Engineer: The target is a secretion system C-terminal sorting domain-containing protein from unclassified Flavobacteriia, possibly just one domain: MYPNPTKNNLFIETALNSDINISIVNMLGKEVVNAKVTNNTVNVSNLTSGIYIVKITEEGKTSTKKLIIE

The starting nanobody is: QVQLVESGGGLVQAGGSLRLSCAASGRTSSIYAMGWFRQAPGKERESVAAITLRYGTTHYADSVKGRFTISRDNSKNTVYLQMNSLKPEDTAVYYCAAIDLDYDDPSNLFRYWGQGTQVTVSS

Structure prediction before any mutation:
């Protein structure tokens, strides 16, 4: 998952043909993104600057990462 | 290594106002943001508001938007919660919390928590 920090786009590296879902939660615990990942890219340009929790689910397995948006 | 101390709680009539303060002390240089949470008896703790310390970016729970304002004074390492138009539903223990960038827990952003201050809103 890169770049971090980011301004506009978040890139998710994955195996080919994997179904990937992304959930992004703000500092208050509100989910602000819930989407299927297409073309390994998620647009985050509409998110307010701050720190977020990103949950990436690939083939039923979830990883959690911190993301800083500038 | 960071201590958070809340003050300003108390008893107020519905429609009234209170201002909460939270002073941070200790090794505060890695603190990215501070916020307020609340817990009413028999309920789960819920987020209220948060502010980033460098740029002052604010976030509010929907239930308090337009009534509560979070602010910070970086020279005092203090954040404030101005609570206006208080309702009985706002009755809770209010907790200050802080996000530490050096804290490596991918599922929890807020590392430090205060002891809480009681806010009681009578009808």
């Amino acid at each position: 998952m890169y770049p971090n920090p980011t301004k506009n786009n978040l890139f998710i590296e994955t195996a080919l043909n994997s179904d990937i879902n992304i959930s992004i939660v703000n500092m208050l615990g509100k989910e602000v993104v819930n989407a299927k990942v297409t073309n390994n890219t998620v647009n985050v340009s509409n998110l307010t600057s701050g720190i977020y929790i990103v949950k990436i689910t690939e083939e039923g397995k979830t990883s959690t990462k911190k993301l800083i948006i500038e | 290594q960071v201590q958070l101390v809340e003050s300003g709680g108390g008893l107020v009539q519905a429609g009234g106002s209170l201002r909460l303060s939270c002073a941070a002390s200790g090794r505060t240089s890695s603190i990215y943001a501070m916020g307020w949470f609340r817990q009413a008896p028999g309920k789960e703790r819920e987020s209220v508001a948060a502010i980033t310390l460098r740029y002052g970016t604010t976030h509010y729970a929907d239930s308090v938007k337009g009534r509560f304002t979070i602010s910070r004074d970086n020279s005092k390492n203090t954040v404030y919660l101005q609570m206006n138009s208080l309702k009985p539903e706002d009755t809770a223990v209010y907790y200050c919390a802080a996000i530490d960038l050096d804290y490596d827990d991918p599922s929890n952003l807020f590392r430090y928590w205060g002891q809480g201050t009681q806010v009681t809103v009578s009808s």

With each chain numbered sequentially, where is the site?

Analyst: It spans the target's loop residues Asn26 to Leu28, Lys30, Thr48, Ser49 and Glu70, and strand residues Gly50 to Ile53, Thr64, Lys66 and Ile68. The binder uses all three CDRs and framework Ser47. Every structure and binding change here is a computed prediction rather than a measurement.

Engineer: Binder Thr57, in CDR2, hydrogen-bonds to target Ser49. What does p.Thr57Ser do?

Analyst: It outperforms the start in silico and becomes the best design so far. Serine keeps the bond, so threonine's methyl seems dispensable, though the contacts don't explain the gain.

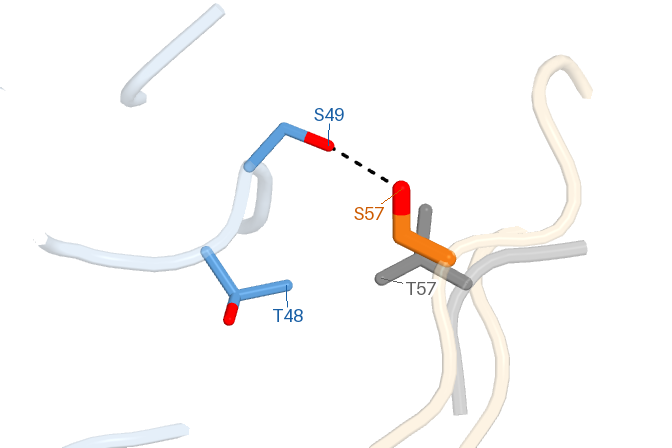
The p.Thr57Ser substitution beside target Thr48 and Ser49, with the old side chain gray, the new one orange and target residues blue. Each close-up shows one of several predicted models, with close polar atoms joined by dashes; the description keeps to bonds found in a majority of the models.

Engineer: CDR1's Tyr32 rests on target Gly50 and Ile51, and CDR2's Ala50 on target Met27. What about p.Tyr32Thr with p.Ala50Ser?

Analyst: This mutant badly underperforms the best design so far in silico, and no reliable pose emerges. Losing the ring or adding polarity beside methionine could each be responsible.

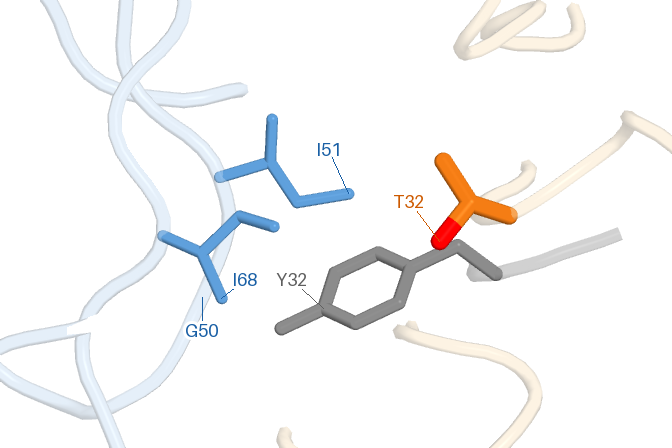
The p.Tyr32Thr substitution with target Gly50, Ile51 and Ile68.

Engineer: In CDR2, Tyr55 has no consistent target contact and Thr58 grazes target Thr48. How do p.Tyr55Arg and p.Thr58Val fare together?

Analyst: The pair outperforms in silico, and both carry forward. Arg55 lies against target Glu70, while Val58 still only grazes Thr48. A positive charge near glutamate plausibly helps, but neither substitution is tested alone.

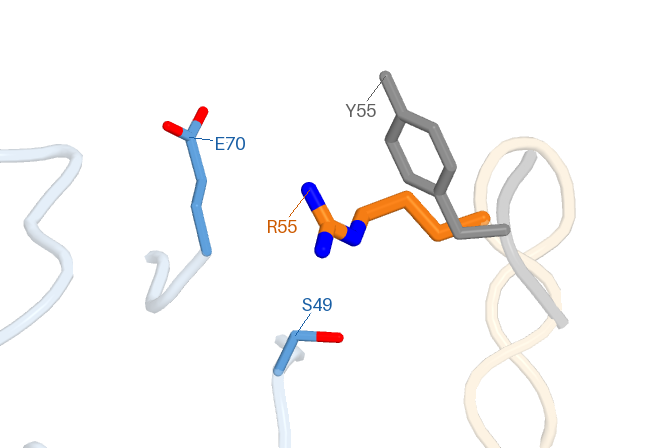
The p.Tyr55Arg substitution with target Ser49 and Glu70.

Engineer: In CDR3, Leu101 brushes target Ile51 and Ile68, while Leu109 nestles against target Met27, Ile51, Ile53 and Lys66. What follows from p.Leu101Phe with p.Leu109Gly?

Analyst: In silico, they underperform by a wide margin, with no dependable binding arrangement. Glycine may leave a hydrophobic gap, or phenylalanine may crowd its neighbours.

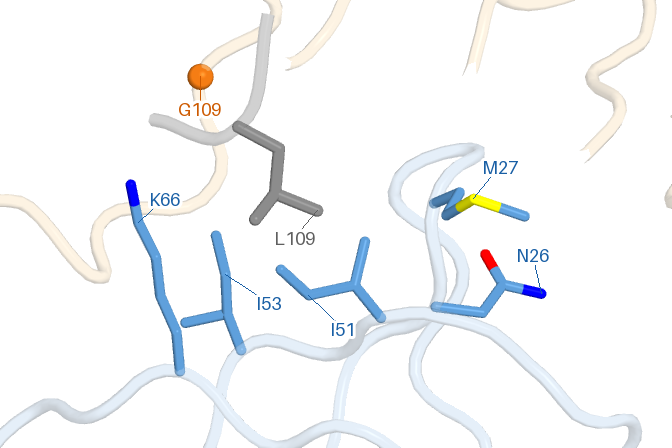
The p.Leu109Gly substitution, overlaid on the earlier design's pose, with target Asn26, Met27, Ile51, Ile53 and Lys66.

Engineer: And p.Leu109Ser alone, replacing that same well-packed leucine?

Analyst: It underperforms heavily in silico. Serine only skims target Ile53 and Lys66. Binder Leu101 gains contact with target Ile68, but binder Ala50 leaves Met27 and binder Asn108 loses its backbone hydrogen bond to Lys66. A small polar residue probably cannot fill this greasy space.

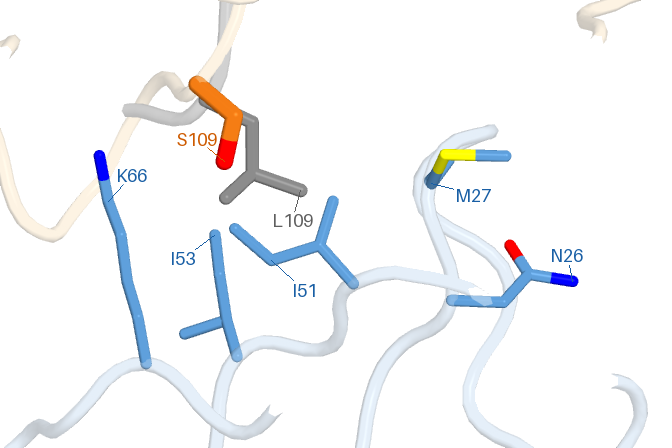
The p.Leu109Ser substitution with target Asn26, Met27, Ile51, Ile53 and Lys66.

Engineer: CDR3's Phe110 makes only glancing contact with target Met27. What happens with p.Phe110Asp?

Analyst: The mutant severely underperforms in silico, and its placement is uncertain. The ring may support the loop, and a charge beside methionine may be costly to shield from water.

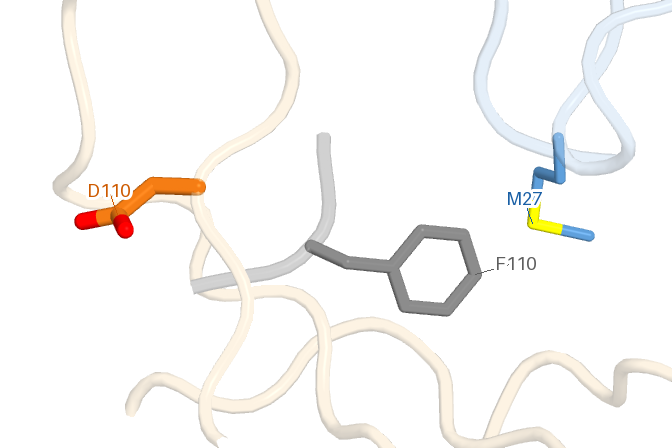
The p.Phe110Asp substitution with target Met27.

Engineer: Back to binder Tyr32, on target Gly50 and Ile51. How does p.Tyr32Arg compare?

Analyst: It underperforms in silico. Arginine hardly reaches Ile51. Binder Pro106 gains packing on target Thr64, but binder Asp105 and Asn108 lose their backbone bonds to target Lys66. A flat ring probably covers the surface at glycine better than a flexible, charged chain.

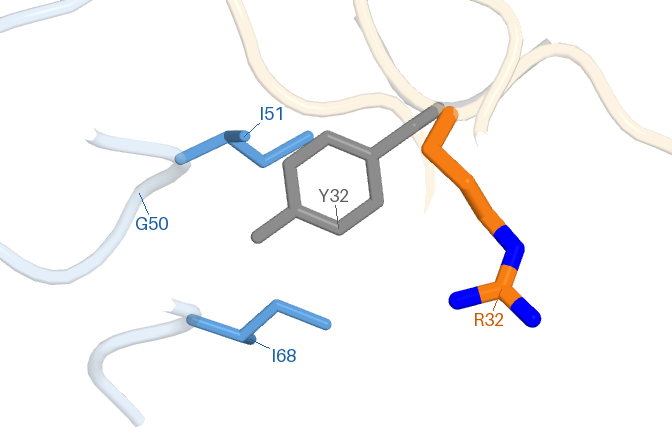
The p.Tyr32Arg substitution with target Gly50, Ile51 and Ile68.

Engineer: Binder Ala50 touches target Met27, and CDR3's Tyr103 makes a backbone hydrogen bond to target Lys66. What of p.Ala50Val with p.Tyr103Ile?

Analyst: Together they underperform sharply in silico. Val50 contacts target Met27 and Leu28, and Ile103 keeps the bond. However, binder Ile99 leaves target Ile51, and binder Asp105 and Asn108 lose their Lys66 bonds. Either substitution might displace CDR3.

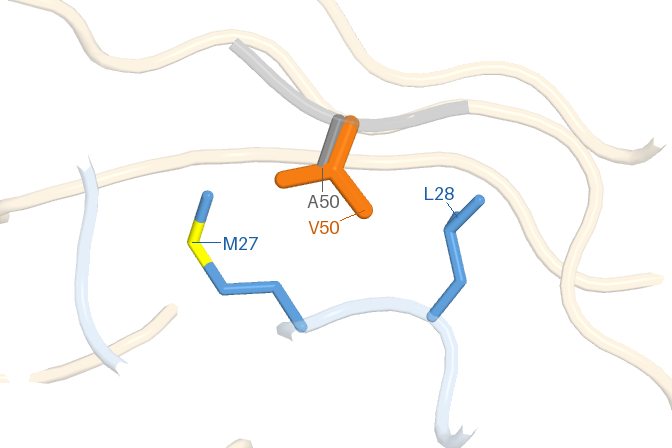
The p.Ala50Val substitution with target Met27 and Leu28.

Engineer: What if binder Phe110, at the edge of target Met27, undergoes p.Phe110Thr?

Analyst: The mutant greatly underperforms in silico, and threonine makes no lasting target contact. Since it is uncharged, the problem it shares with aspartate is probably the missing ring.

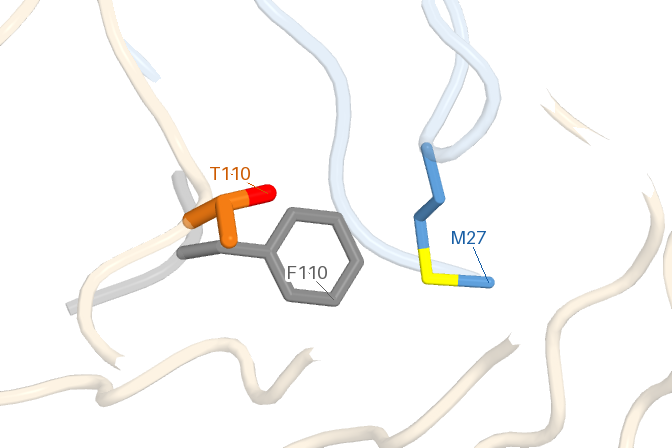
The p.Phe110Thr substitution with target Met27.

Engineer: CDR2's Thr52 sits against target Met27. What does p.Thr52Asn give?

Analyst: A mutant that underperforms substantially in silico. Asparagine only brushes target Met27 and Gly50. Binder Ala33 picks up Met27, but binder Ser57 and His59 lose their hydrogen bonds to target Ser49. An amide likely suits methionine less well than threonine's methyl-bearing branch.

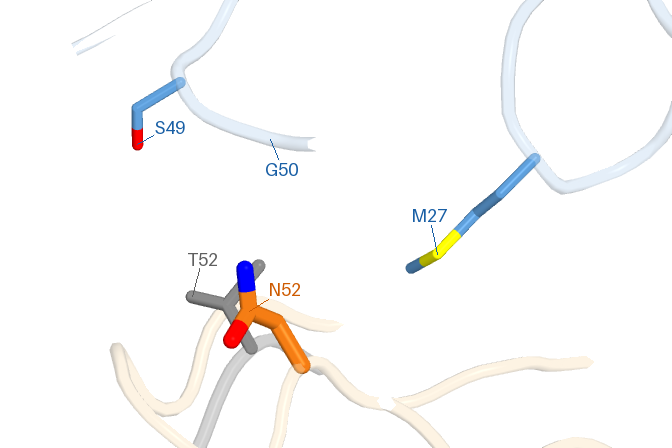
The p.Thr52Asn substitution with target Met27, Ser49 and Gly50.

Engineer: Binder Leu101 lightly contacts target Ile51 and Ile68. How about p.Leu101Arg?

Analyst: In silico it underperforms by a long way. Arginine just grazes target Lys66, and binder Asp105 and Asn108 lose their backbone bonds to that lysine. Placing like charges together may unsettle the loop.

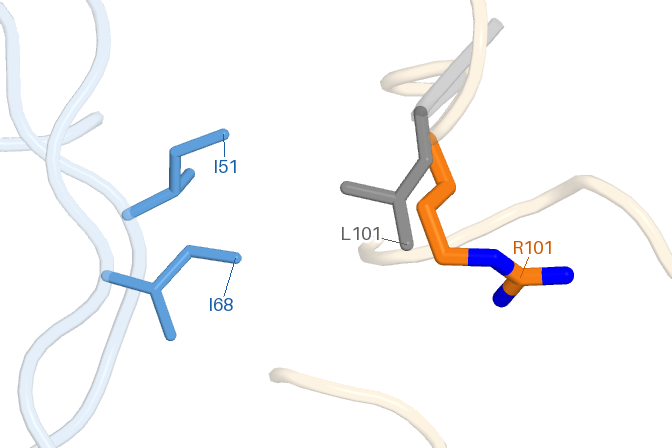
The p.Leu101Arg substitution with target Ile51 and Ile68.

Engineer: Binder Thr52 leans on target Met27, which binder Phe110 skims. What comes of p.Thr52Val with p.Phe110Tyr?

Analyst: This mutant outperforms in silico and becomes the best design so far. Val52 keeps the Met27 contact, and Tyr110 hydrogen-bonds to Met27's backbone. Binder Ser57 now rests against target Ser49 without its hydrogen bond. Valine offers threonine's shape with less polarity, while tyrosine keeps the ring and adds a hydroxyl. Either or both could explain the gain.

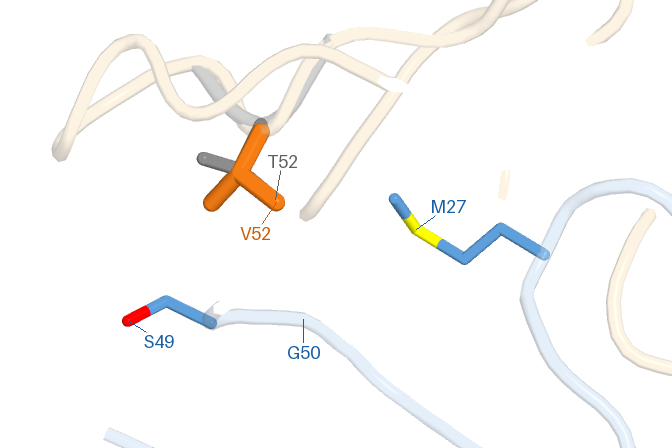
The p.Thr52Val substitution with target Met27, Ser49 and Gly50.

Engineer: Binder Val52 now contacts target Met27, and CDR3's Pro106 brushes target Ile53, Thr64 and Lys66. What about p.Val52Tyr with p.Pro106Val?

Analyst: The combination underperforms in silico. Tyr52 leaves Met27 for target Ser49, Gly50, Ile51 and Glu70, hydrogen-bonding to the last. Val106 settles on target Ile53, Thr64 and Lys65, and binder Arg55 forms a salt bridge with Glu70. Yet binder Tyr32 loses Gly50 and Ile51, and binder Asp105 its Lys66 bond. The new ring may displace Tyr32, or removing proline may loosen CDR3.

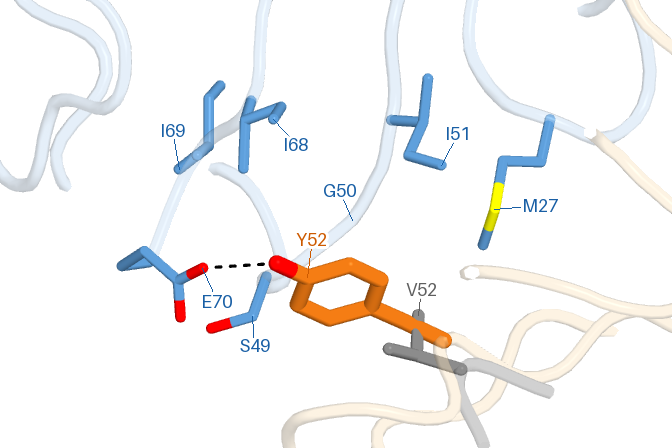
The p.Val52Tyr substitution with target Met27, Ser49, Gly50, Ile51, Ile68, Ile69 and Glu70.

Engineer: Binder Val52 lies on target Met27, and CDR3's Asp105 has a backbone bond to target Lys66. And p.Val52Ala with p.Asp105Thr?

Analyst: They underperform dramatically in silico. Ala52 scarcely reaches Met27, and Thr105 has no stable target contact. Binder Asp100 gains a backbone bond to Lys66, but binder Asn108 loses its own, and binder His59 loses its bond to target Ser49. Alanine may be too small, or aspartate may help shape the loop.

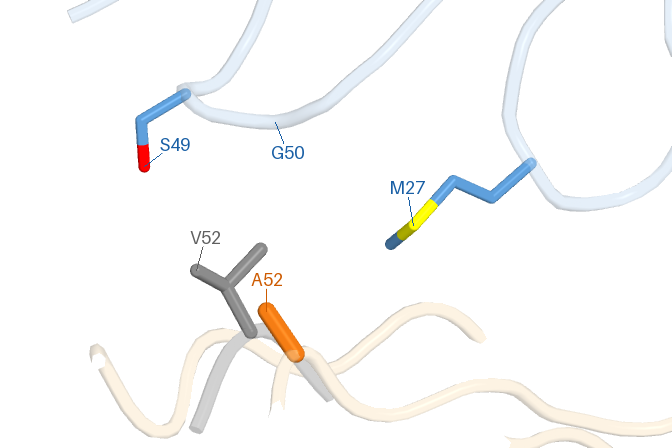
The p.Val52Ala substitution with target Met27, Ser49 and Gly50.

Engineer: CDR3's Ile99 bridges target Met27 and Ile51. How does p.Ile99Met do?

Analyst: It underperforms steeply in silico. The new side chain retains only Ile51, and binder Leu109 also loses Met27. Hydrophobicity alone seems insufficient, and isoleucine's branched shape probably holds this cluster together.

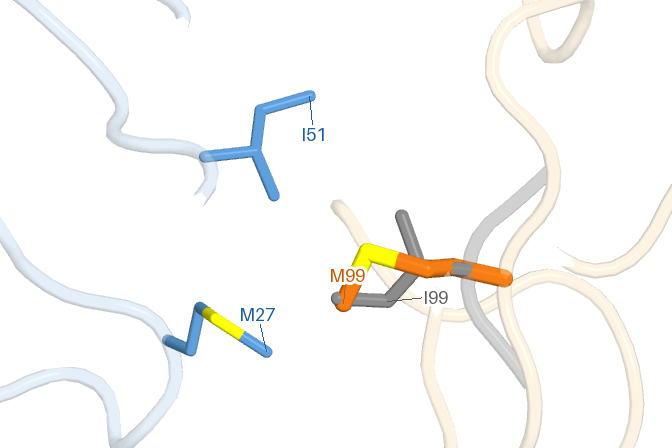
The p.Ile99Met substitution with target Met27 and Ile51.

Engineer: Binder Tyr103 has its backbone bond to target Lys66, and binder Tyr110 bonds to target Met27's backbone. What do p.Tyr103Phe and p.Tyr110His do together?

Analyst: In silico, this mutant strongly underperforms. Phe103 preserves its bond, whereas His110 merely grazes Met27. Histidine may be too short to reach the backbone, although the missing hydroxyl at 103 could also matter.

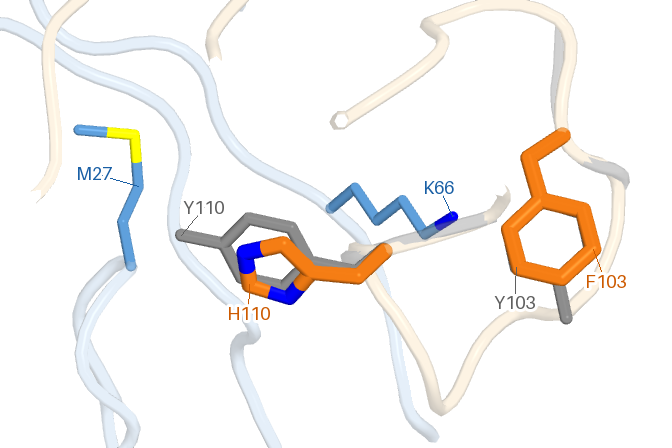
The p.Tyr103Phe and p.Tyr110His substitutions with target Met27 and Lys66.

Engineer: Binder Leu109 touches target Met27, Ile51, Ile53 and Lys66. What is the result of p.Leu109His?

Analyst: It underperforms in silico, though less than serine does in the earlier background. Histidine contacts target Ile51, Tyr52, Ile53 and Lys66 but loses Met27. Its bulk probably fills some of the space, while its flat, polar ring fits less well than leucine.

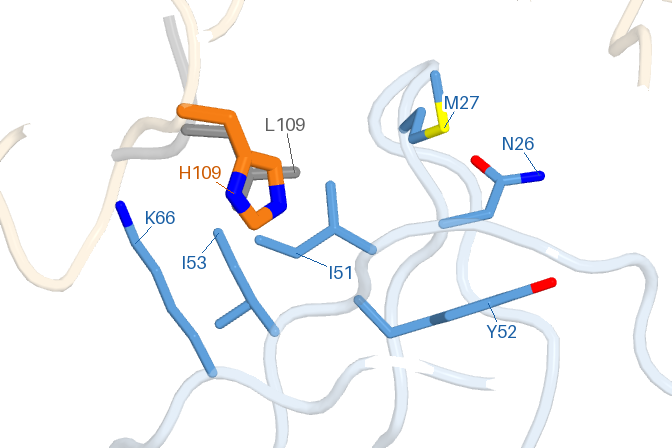
The p.Leu109His substitution with target Asn26, Met27, Ile51, Tyr52, Ile53 and Lys66.

Engineer: Which design is best overall?

Analyst: The one carrying p.Thr52Val, p.Tyr55Arg, p.Thr57Ser, p.Thr58Val and p.Phe110Tyr. It far outperforms the start in silico, with a confidently predicted interface: QVQLVESGGGLVQAGGSLRLSCAASGRTSSIYAMGWFRQAPGKERESVAAIVLRRGSVHYADSVKGRFTISRDNSKNTVYLQMNSLKPEDTAVYYCAAIDLDYDDPSNLYRYWGQGTQVTVSS

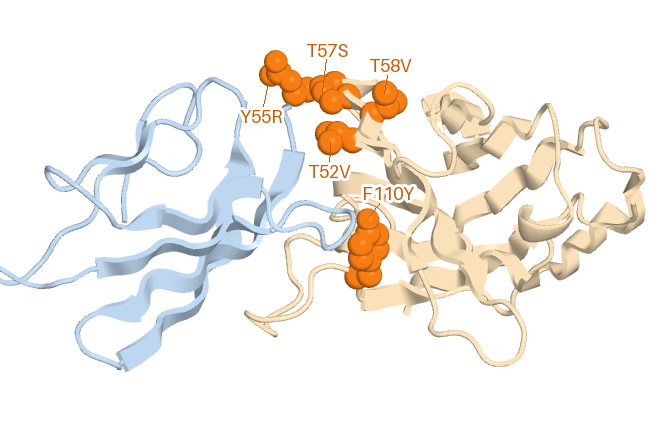
The whole final complex, with the target pale blue, the binder pale orange and side chains that differ from the start as orange spheres.

Engineer: What does this target want from a binder?

Analyst: The predictions favor close nonpolar packing around target Met27 and Ile51. On the binder, that means branched Ile99 and Leu109, compact Val52 and aromatic Tyr32, with Leu101 nearby. Position 110 appears to need a large ring, and tyrosine there also bonds to Met27's backbone. Binder Ala50 and His59 add contact with Met27, and Ser47 grips target Leu28.

Polar contacts frame this core. Binder Tyr103, Asp105 and Asn108 make backbone bonds to target Lys66, and several underperforming mutants lose some of them. Binder Arg55 hydrogen-bonds to target Ser49 beside Glu70, with small Ser57 alongside. The evidence for Val52, Arg55, Val58 and Tyr110 comes only from paired substitutions.

The predictions argue against small or polar residues at binder position 109, arginine at 32 or 101, asparagine at 52, methionine at 99 and losing the ring at 110. They favor preserving the fit around target Met27 and Lys66 over adding contacts at its expense.